Edits to a minibinder against a Bacillaceae HTH iclR-type domain-containing protein

Target sequence: MDAYYTTSSYQSVFFLVIEVLNDYARHERPSPTIQQLAARTGHSEEKILESLEFGSISPKSLLH

Starting binder sequence: NIIVAIIALYLNIFKFLANDKKMKKRAKRLAPIALDLIDEIIDAIDEEEEEEEDDEEEEEKLKRMKKALKAAKKKFKKIKKKIDKDED

Backbone model:
Amino acid sequence: MDAYYTTSSYQSVFFLVIEVLNDYARHERPSPTIQQLAARTGHSEEKILESLEFGSISPKSLLH
Amino acid sequence: NIIVAIIALYLNIFKFLANDKKMKKRAKRLAPIALDLIDEIIDAIDEEEEEEEDDEEEEEKLKRMKKALKAAKKKFKKIKKKIDKDED
């Protein structure tokens, strides 16, 4: 697991959201709602929103 | 494609926030963050295209992804512009 240089829980929550998105796509489900993301990640809707606003993720890792 | 899914999520959340009067300020803050992320991904795609030596199929995939990102960026800008007008 790589060290996080700019984030704390925000980046971790962002990665969990990505995992949920992958899971939904694999099961051919429509894009999750904020409520579904909160339920699946175990984080509040506010935390999910904060992760989208303040999460910093390398775009190159998304390509690979 | 996870990148398309992430951008679609940002767009859906932005629309959700924009339709709630109490959340419009947050929507205005989210839009530039999403636009910056899109630009960063496009830059990363340009770097990836330089590193792809000869794979026409991979380069074509990157081109299609870049087009989708630019289209998504236009959608974000349109909605943000509408929010800015409604705020006034």
């Amino acid at each position: 697991m790589d060290a996080y240089y700019t984030t704390s829980s925000y980046q971790s929550v962002f990665f969990l959201v990505i995992e949920v998105l992958n899971d939904y796509a694999r099961h051919e489900r429509p894009s999750p709602t904020i409520q579904q993301l909160a339920a699946r990640t175990g984080h509040s809707e506010e935390k999910i929103l904060e992760s989208l606003e303040f999460g910093s993720i390398s775009p190159k890792s998304l390509l690979h | 494609n996870i990148i398309v899914a992430i951008i679609a999520l940002y767009l859906n959340i932005f629309k959700f926030l924009a339709n709630d009067k109490k959340m419009k300020k947050r929507a205005k803050r989210l839009a530039p963050i999403a636009l910056d992320l899109i630009d960063e991904i496009i830059d990363a795609i340009d770097e990836e295209e330089e590193e792809e030596e000869d794979d026409e199929e991979e380069e074509e995939k990157l081109k299609r992804m870049k087009k989708a990102l630019k289209a998504a960026k236009k959608k974000f800008k349109k909605i943000k512009k509408k929010i800015d007008k409604d705020e006034d």

All structures and effects on binding described here were predicted from computer models of the complex, not measured.

Trial 1, I6M+Y10W+E47Y, was predicted to bind worse than the starting design, which remained the template. In the template's first helix, I6 lay against target I18, L21 and L62, while Y10 touched target F14 and L52 and hydrogen-bonded to the L52 backbone. Binder E47 paired with target K60. The variant could not be placed reliably, but losing the tyrosine hydroxyl or the acidic charge may have mattered.

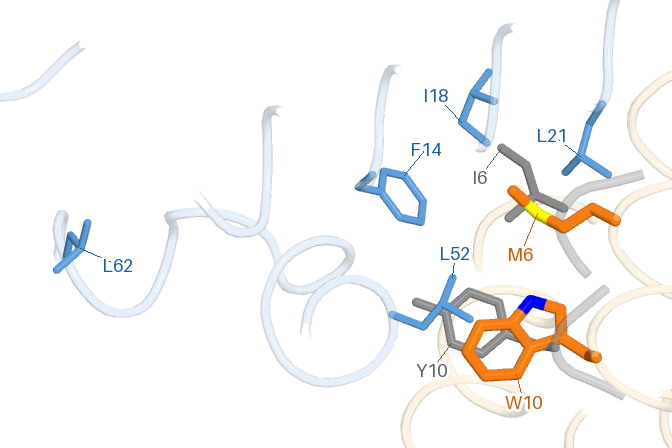
I6M and Y10W near target F14, I18, L21, L52 and L62, with old side chains gray, new ones orange and target residues blue. Only one of the repeated predictions is pictured each time, with dashes for its possible hydrogen bonds; some don't hold up in repeat predictions, and the text doesn't count them.

In trial 2, I2L+I6L was predicted to improve binding and became the template. Binder L2 kept the isoleucine's contacts with target I18, L21 and N22 and also reached L62. Binder L6 retained target L21 and L62 but left I18, and the A5 backbone gained a hydrogen bond to target S31. Leucine, which branches farther from the backbone and favors helices, may have fitted this hydrophobic patch more easily.

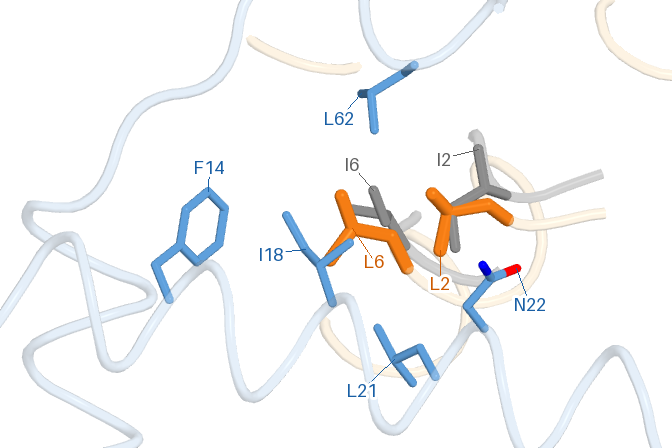
I2L and I6L with target I18, L21, N22 and L62.

L2R+R26M, in trial 3, was computed to be strongly unfavorable and was dropped. No dependable binding mode emerged. The edits put a charge where binder L2 had met a largely nonpolar surface, and removed the second-helix arginine that had paired with target E46 and E53. Either could have been costly.

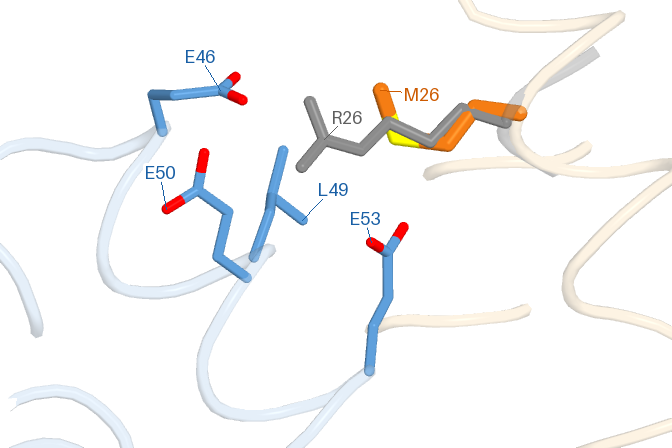
R26M, laid onto the template's pose, beside target E46, L49, E50 and E53.

Trial 4 introduced Y10A+I41A, which was predicted to bind much worse and was discarded. Binder Y10 had supplied packing and a hydrogen bond at target L52, and I41 had covered target P59 and L62. The variant's position was uncertain, but alanine was probably too short to replace these contacts.

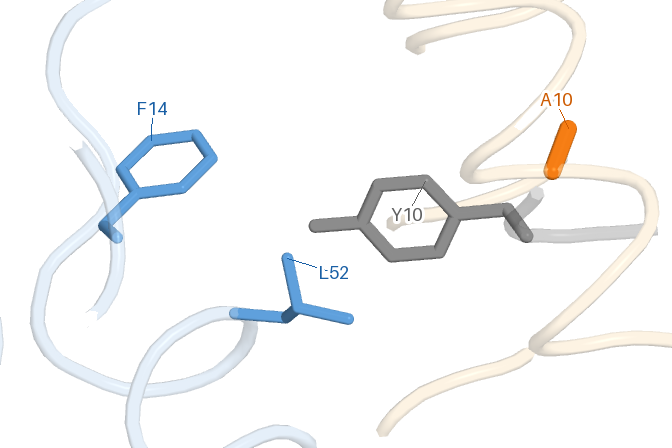
Y10A with target F14 and L52.

In trial 5, L9A+A44F+L62I was predicted to be very harmful, leaving the template unchanged. Binder L9 had spanned target L21, L37 and L52, whereas A9 reached only L21. Binder F44 met target K60 and L63 where alanine had grazed P59 and L63, and binder position 62 made no lasting contact with either side chain. Although binder F16 gained target I34, L2 and I41 both lost target L62, and the S31 hydrogen bond disappeared. Thinner hydrophobic packing was a plausible cause.

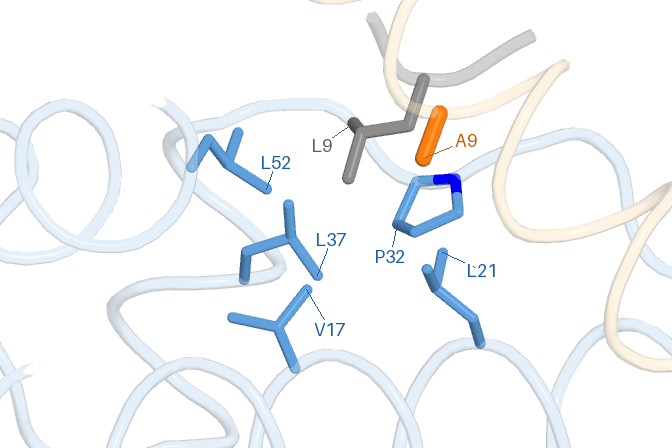
L9A among target V17, L21, P32, L37 and L52.

Trial 6, L2A+A5Y, was predicted to impair binding severely and was not kept. Binder A2 retained only target N22, giving up I18, L21 and L62. Binder Y5 spread across target L21, Y24, A25, R29 and S31, and a hydrogen bond to the R29 backbone replaced the one to S31. These additions may have failed to compensate for the lost leucine, or the ring itself may have been unsuitable.

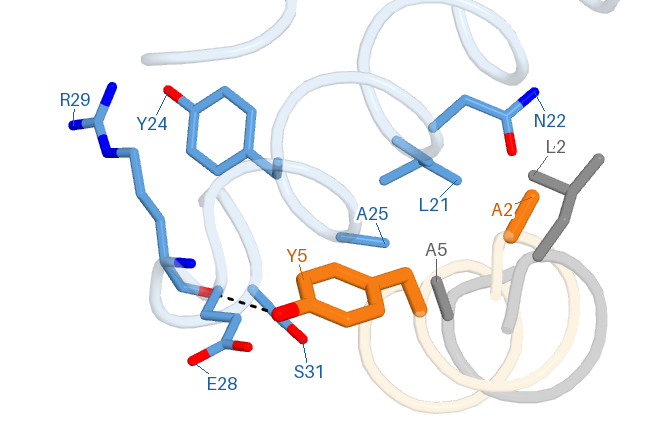
L2A and A5Y near target L21, N22, Y24, A25, R29 and S31.

For trial 7, L6N+I45V+E47I was computed to be highly unfavorable and was set aside. Binder L6 had rested on target L21 and L62, I45 on target L63, and E47 had only brushed target K60. The model did not settle on a placement. Putting a polar amide into the hydrophobic patch was one likely liability.

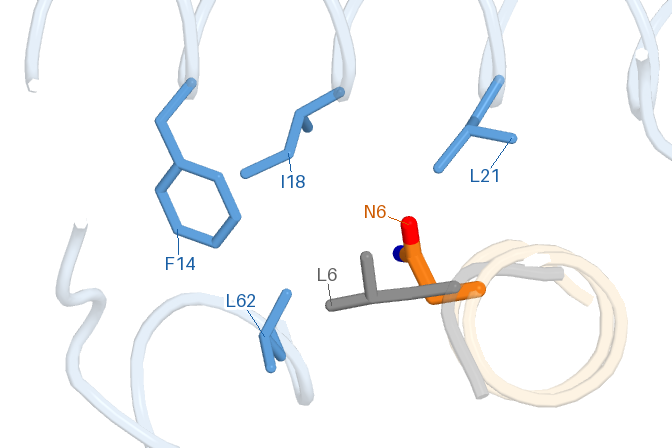
L6N, superimposed on the template's pose, with target F14, I18, L21 and L62.

Trial 8 combined A5I+R29N+E48H, which was predicted to bind far worse and was rejected. Previously, the binder's A5 backbone had bonded to target S31, its R29 had paired with target E53, and its E48 had skimmed target H64. Asparagine could not preserve that salt bridge, and isoleucine added bulk near the S31 loop, but without a trustworthy complex the cause stayed unresolved.

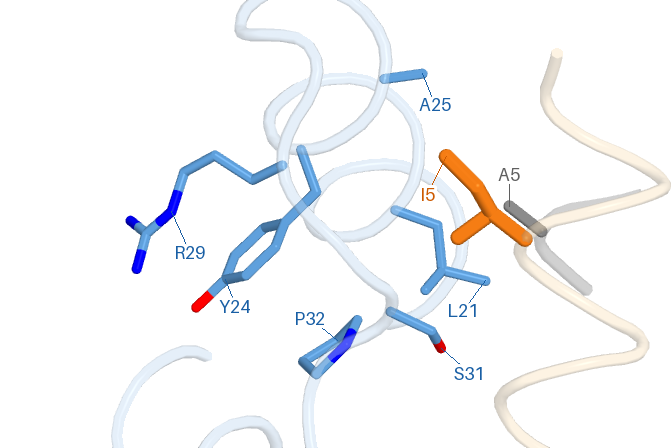
A5I beside target L21, Y24, A25, R29, S31 and P32.

In trial 9, I3A+M23R+I33V was predicted to be helpful and was carried forward. Binder I3 had touched target L62 and L63; A3 kept L62 and formed a backbone-to-backbone hydrogen bond with it, perhaps because the smaller residue allowed a closer approach. Binder R23, in a loop, grazed target L49 where methionine had made no stable contact, and V33 only skimmed target L52 and E53 where isoleucine had rested on E53. Binder R29 added packing against target E53, while the A5 bond to target S31 and the M65 contact with target L63 lapsed.

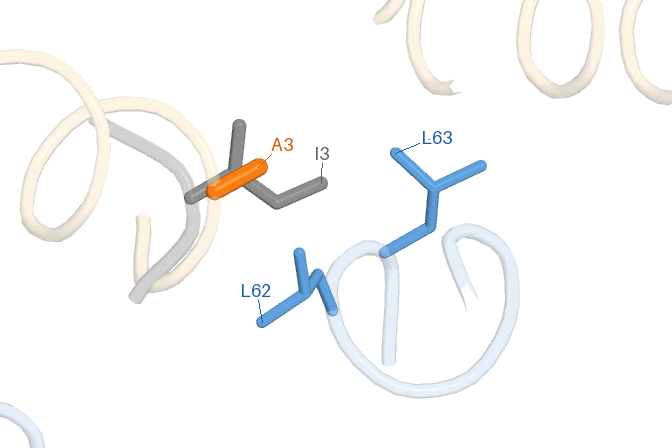
I3A next to target L62 and L63.

Trial 10, N1S+L2M, was predicted to bind better and gave a new template. Neither residue at binder position 1 engaged the target consistently. Binder M2 kept target L21 and N22 but released I18 and L62, and I13 lost target L52. The contacts did not explain the gain.

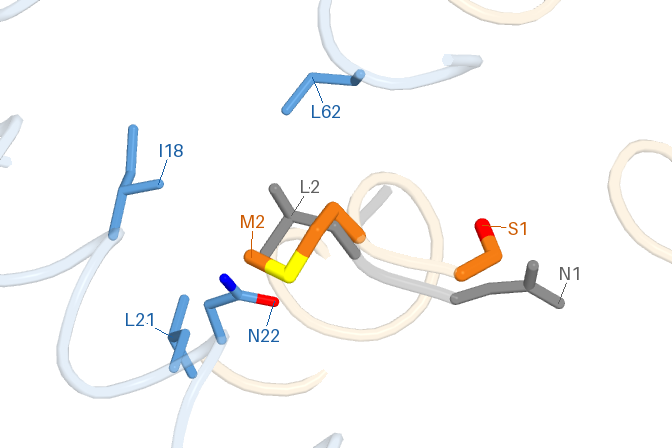
N1S and L2M with target I18, L21, N22 and L62.

Y10L+L17W+R26W, in trial 11, was predicted to impair binding greatly and was not adopted. It removed the groups behind binder Y10's hydrogen bond to target L52 and R26's salt bridge to target E46. It also placed bulky rings where binder L17 and R26 had shared target L49. Crowding and lost polar contacts were both possible, as the variant had no well-defined placement.

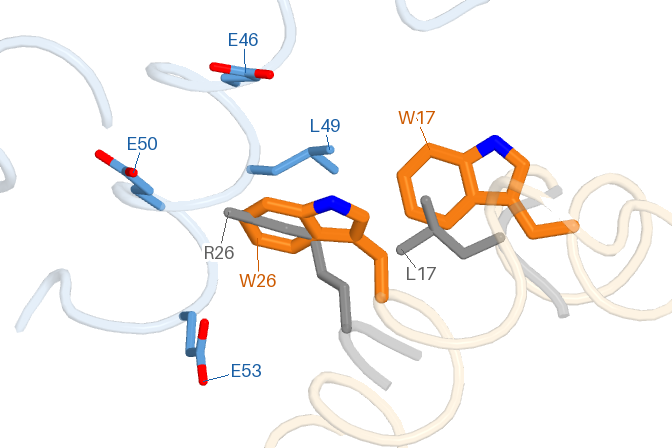
L17W and R26W near target E46, L49, E50 and E53.

In trial 12, L17P+A44I was computed to be very unfavorable, and the template stood. Binder L17 had lain against target L49 and A44 against target P59; their replacements could not be located reliably on the target. Proline may have distorted the first helix, and isoleucine, like phenylalanine earlier, may have been too large for position 44.

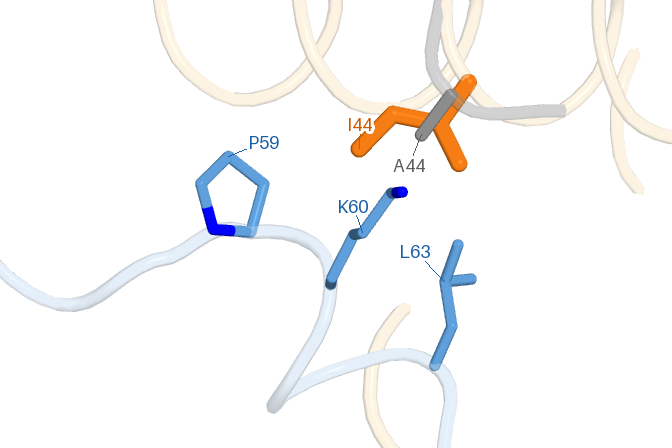
A44I facing target P59, K60 and L63.

Trial 13, A5E+E49V+K61R, was predicted to improve binding and was retained as the template. Binder E5 leaned on target A25, whereas alanine had only brushed L21. In the third helix, binder R61 hydrogen-bonded to the target L63 backbone, which lysine had not steadily reached. Binder position 49 stayed out of regular contact, and I13 regained target L52. Arginine's longer reach or the flexible glutamate may have helped, but neither was tested alone.

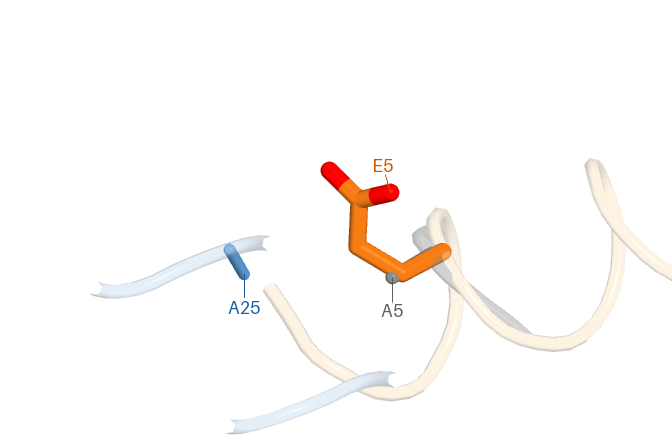
A5E beside target A25.

In trial 14, E48L+F76L was predicted to be harmful and was left out. Binder position 48 touched target L63 both before and after, position 76 had no persistent contact in either form, and I13 again lost target L52. These contacts offered little explanation, although shrinking F76 could have disturbed the binder's own packing.

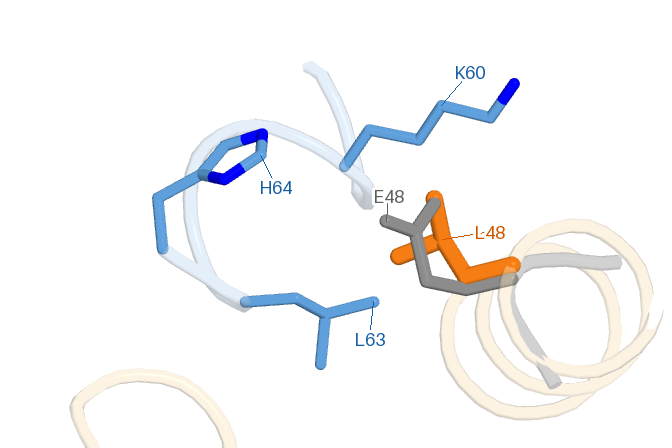
E48L with target K60, L63 and H64.

Trial 15, E60R+R64Q, was predicted to be essentially neutral, so the template was kept. Neither third-helix position engaged the target steadily before or after, which probably explained the tolerance of altered charge.

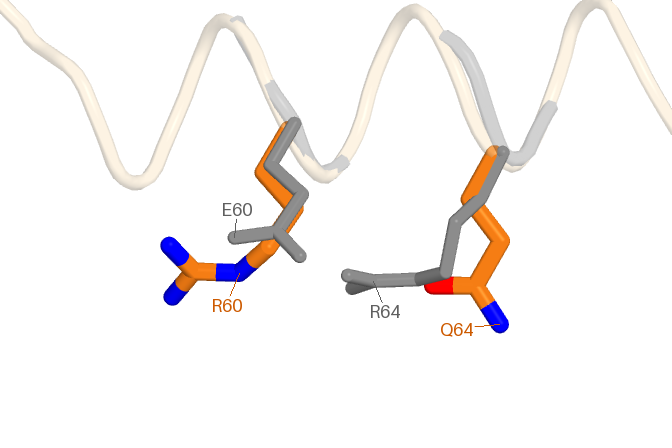
E60R and R64Q, with no target residue close enough to be drawn.

Y10W+E48P, in trial 16, was predicted to bind much worse and was not taken up. Binder W10 only grazed target L52, without tyrosine's hydrogen bond, and P48 lost the glutamate's contact with target L63. Binder M2 gained target I18 and L62, but I13, L17 and A44 lost target L52, L49 and P59, respectively. A poorly fitting ring or a proline-distorted second helix could have loosened the interface.

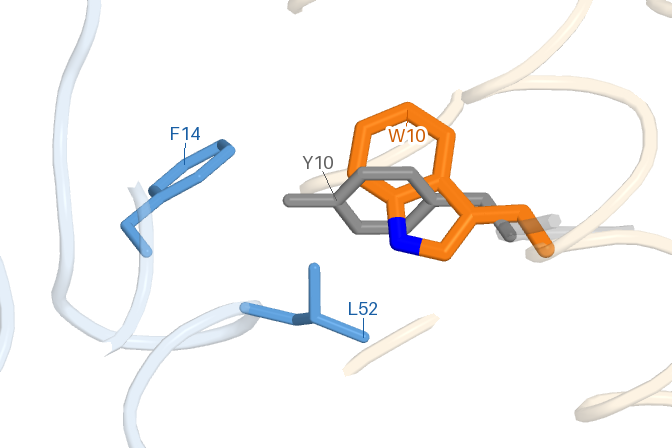
Y10W near target F14 and L52.

The best design came from trial 13 and carried N1S+I2M+I3A+A5E+I6L+M23R+I33V+E49V+K61R. It was predicted to bind far better than the starting design, with a confidently modelled interface.

Final binder sequence: SMAVELIALYLNIFKFLANDKKRKKRAKRLAPVALDLIDEIIDAIDEEVEEEEDDEEEEERLKRMKKALKAAKKKFKKIKKKIDKDED

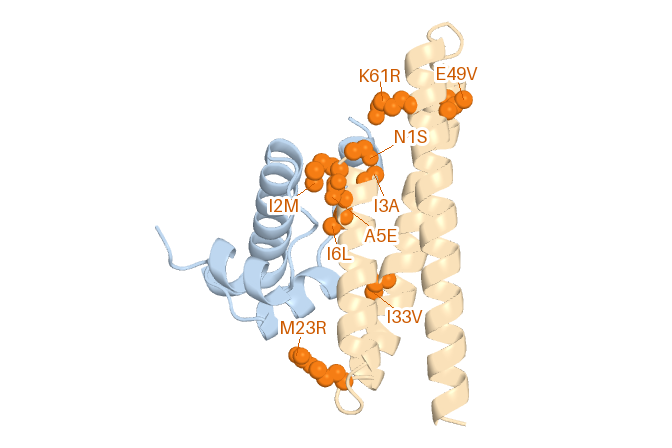
The whole final complex, with the target pale blue, the binder pale orange and side chains that differ from the start as orange spheres.

Because every trial combined edits, the preferences at individual positions remained inferences. The predictions favored a hydrophobic first helix, with methionine or leucine at binder position 2 and leucines at 6 and 9, together covering target L21, L37 and L62. They favored tyrosine at 10 for the target L52 backbone, since every variant replacing it was predicted to bind worse. Binder I13, F16, L17 and L30 extended the nonpolar surface over target I34, L49 and L52, while I41, I45 and M65 covered target P59, L62 and L63.

Around these contacts, the predictions favored arginines at binder positions 26 and 29 opposite target E46 and E53, glutamates at 5 and 47 beside target A25 and K60, and arginine at 61 for the target L63 backbone. Alanine suited positions 3 and 44. They disfavored designs that put alanine or polar side chains at the main hydrophobic contacts, added bulky hydrophobic groups at 5 or 44, removed the arginines facing the acidic patch, or introduced proline into the contacting helices.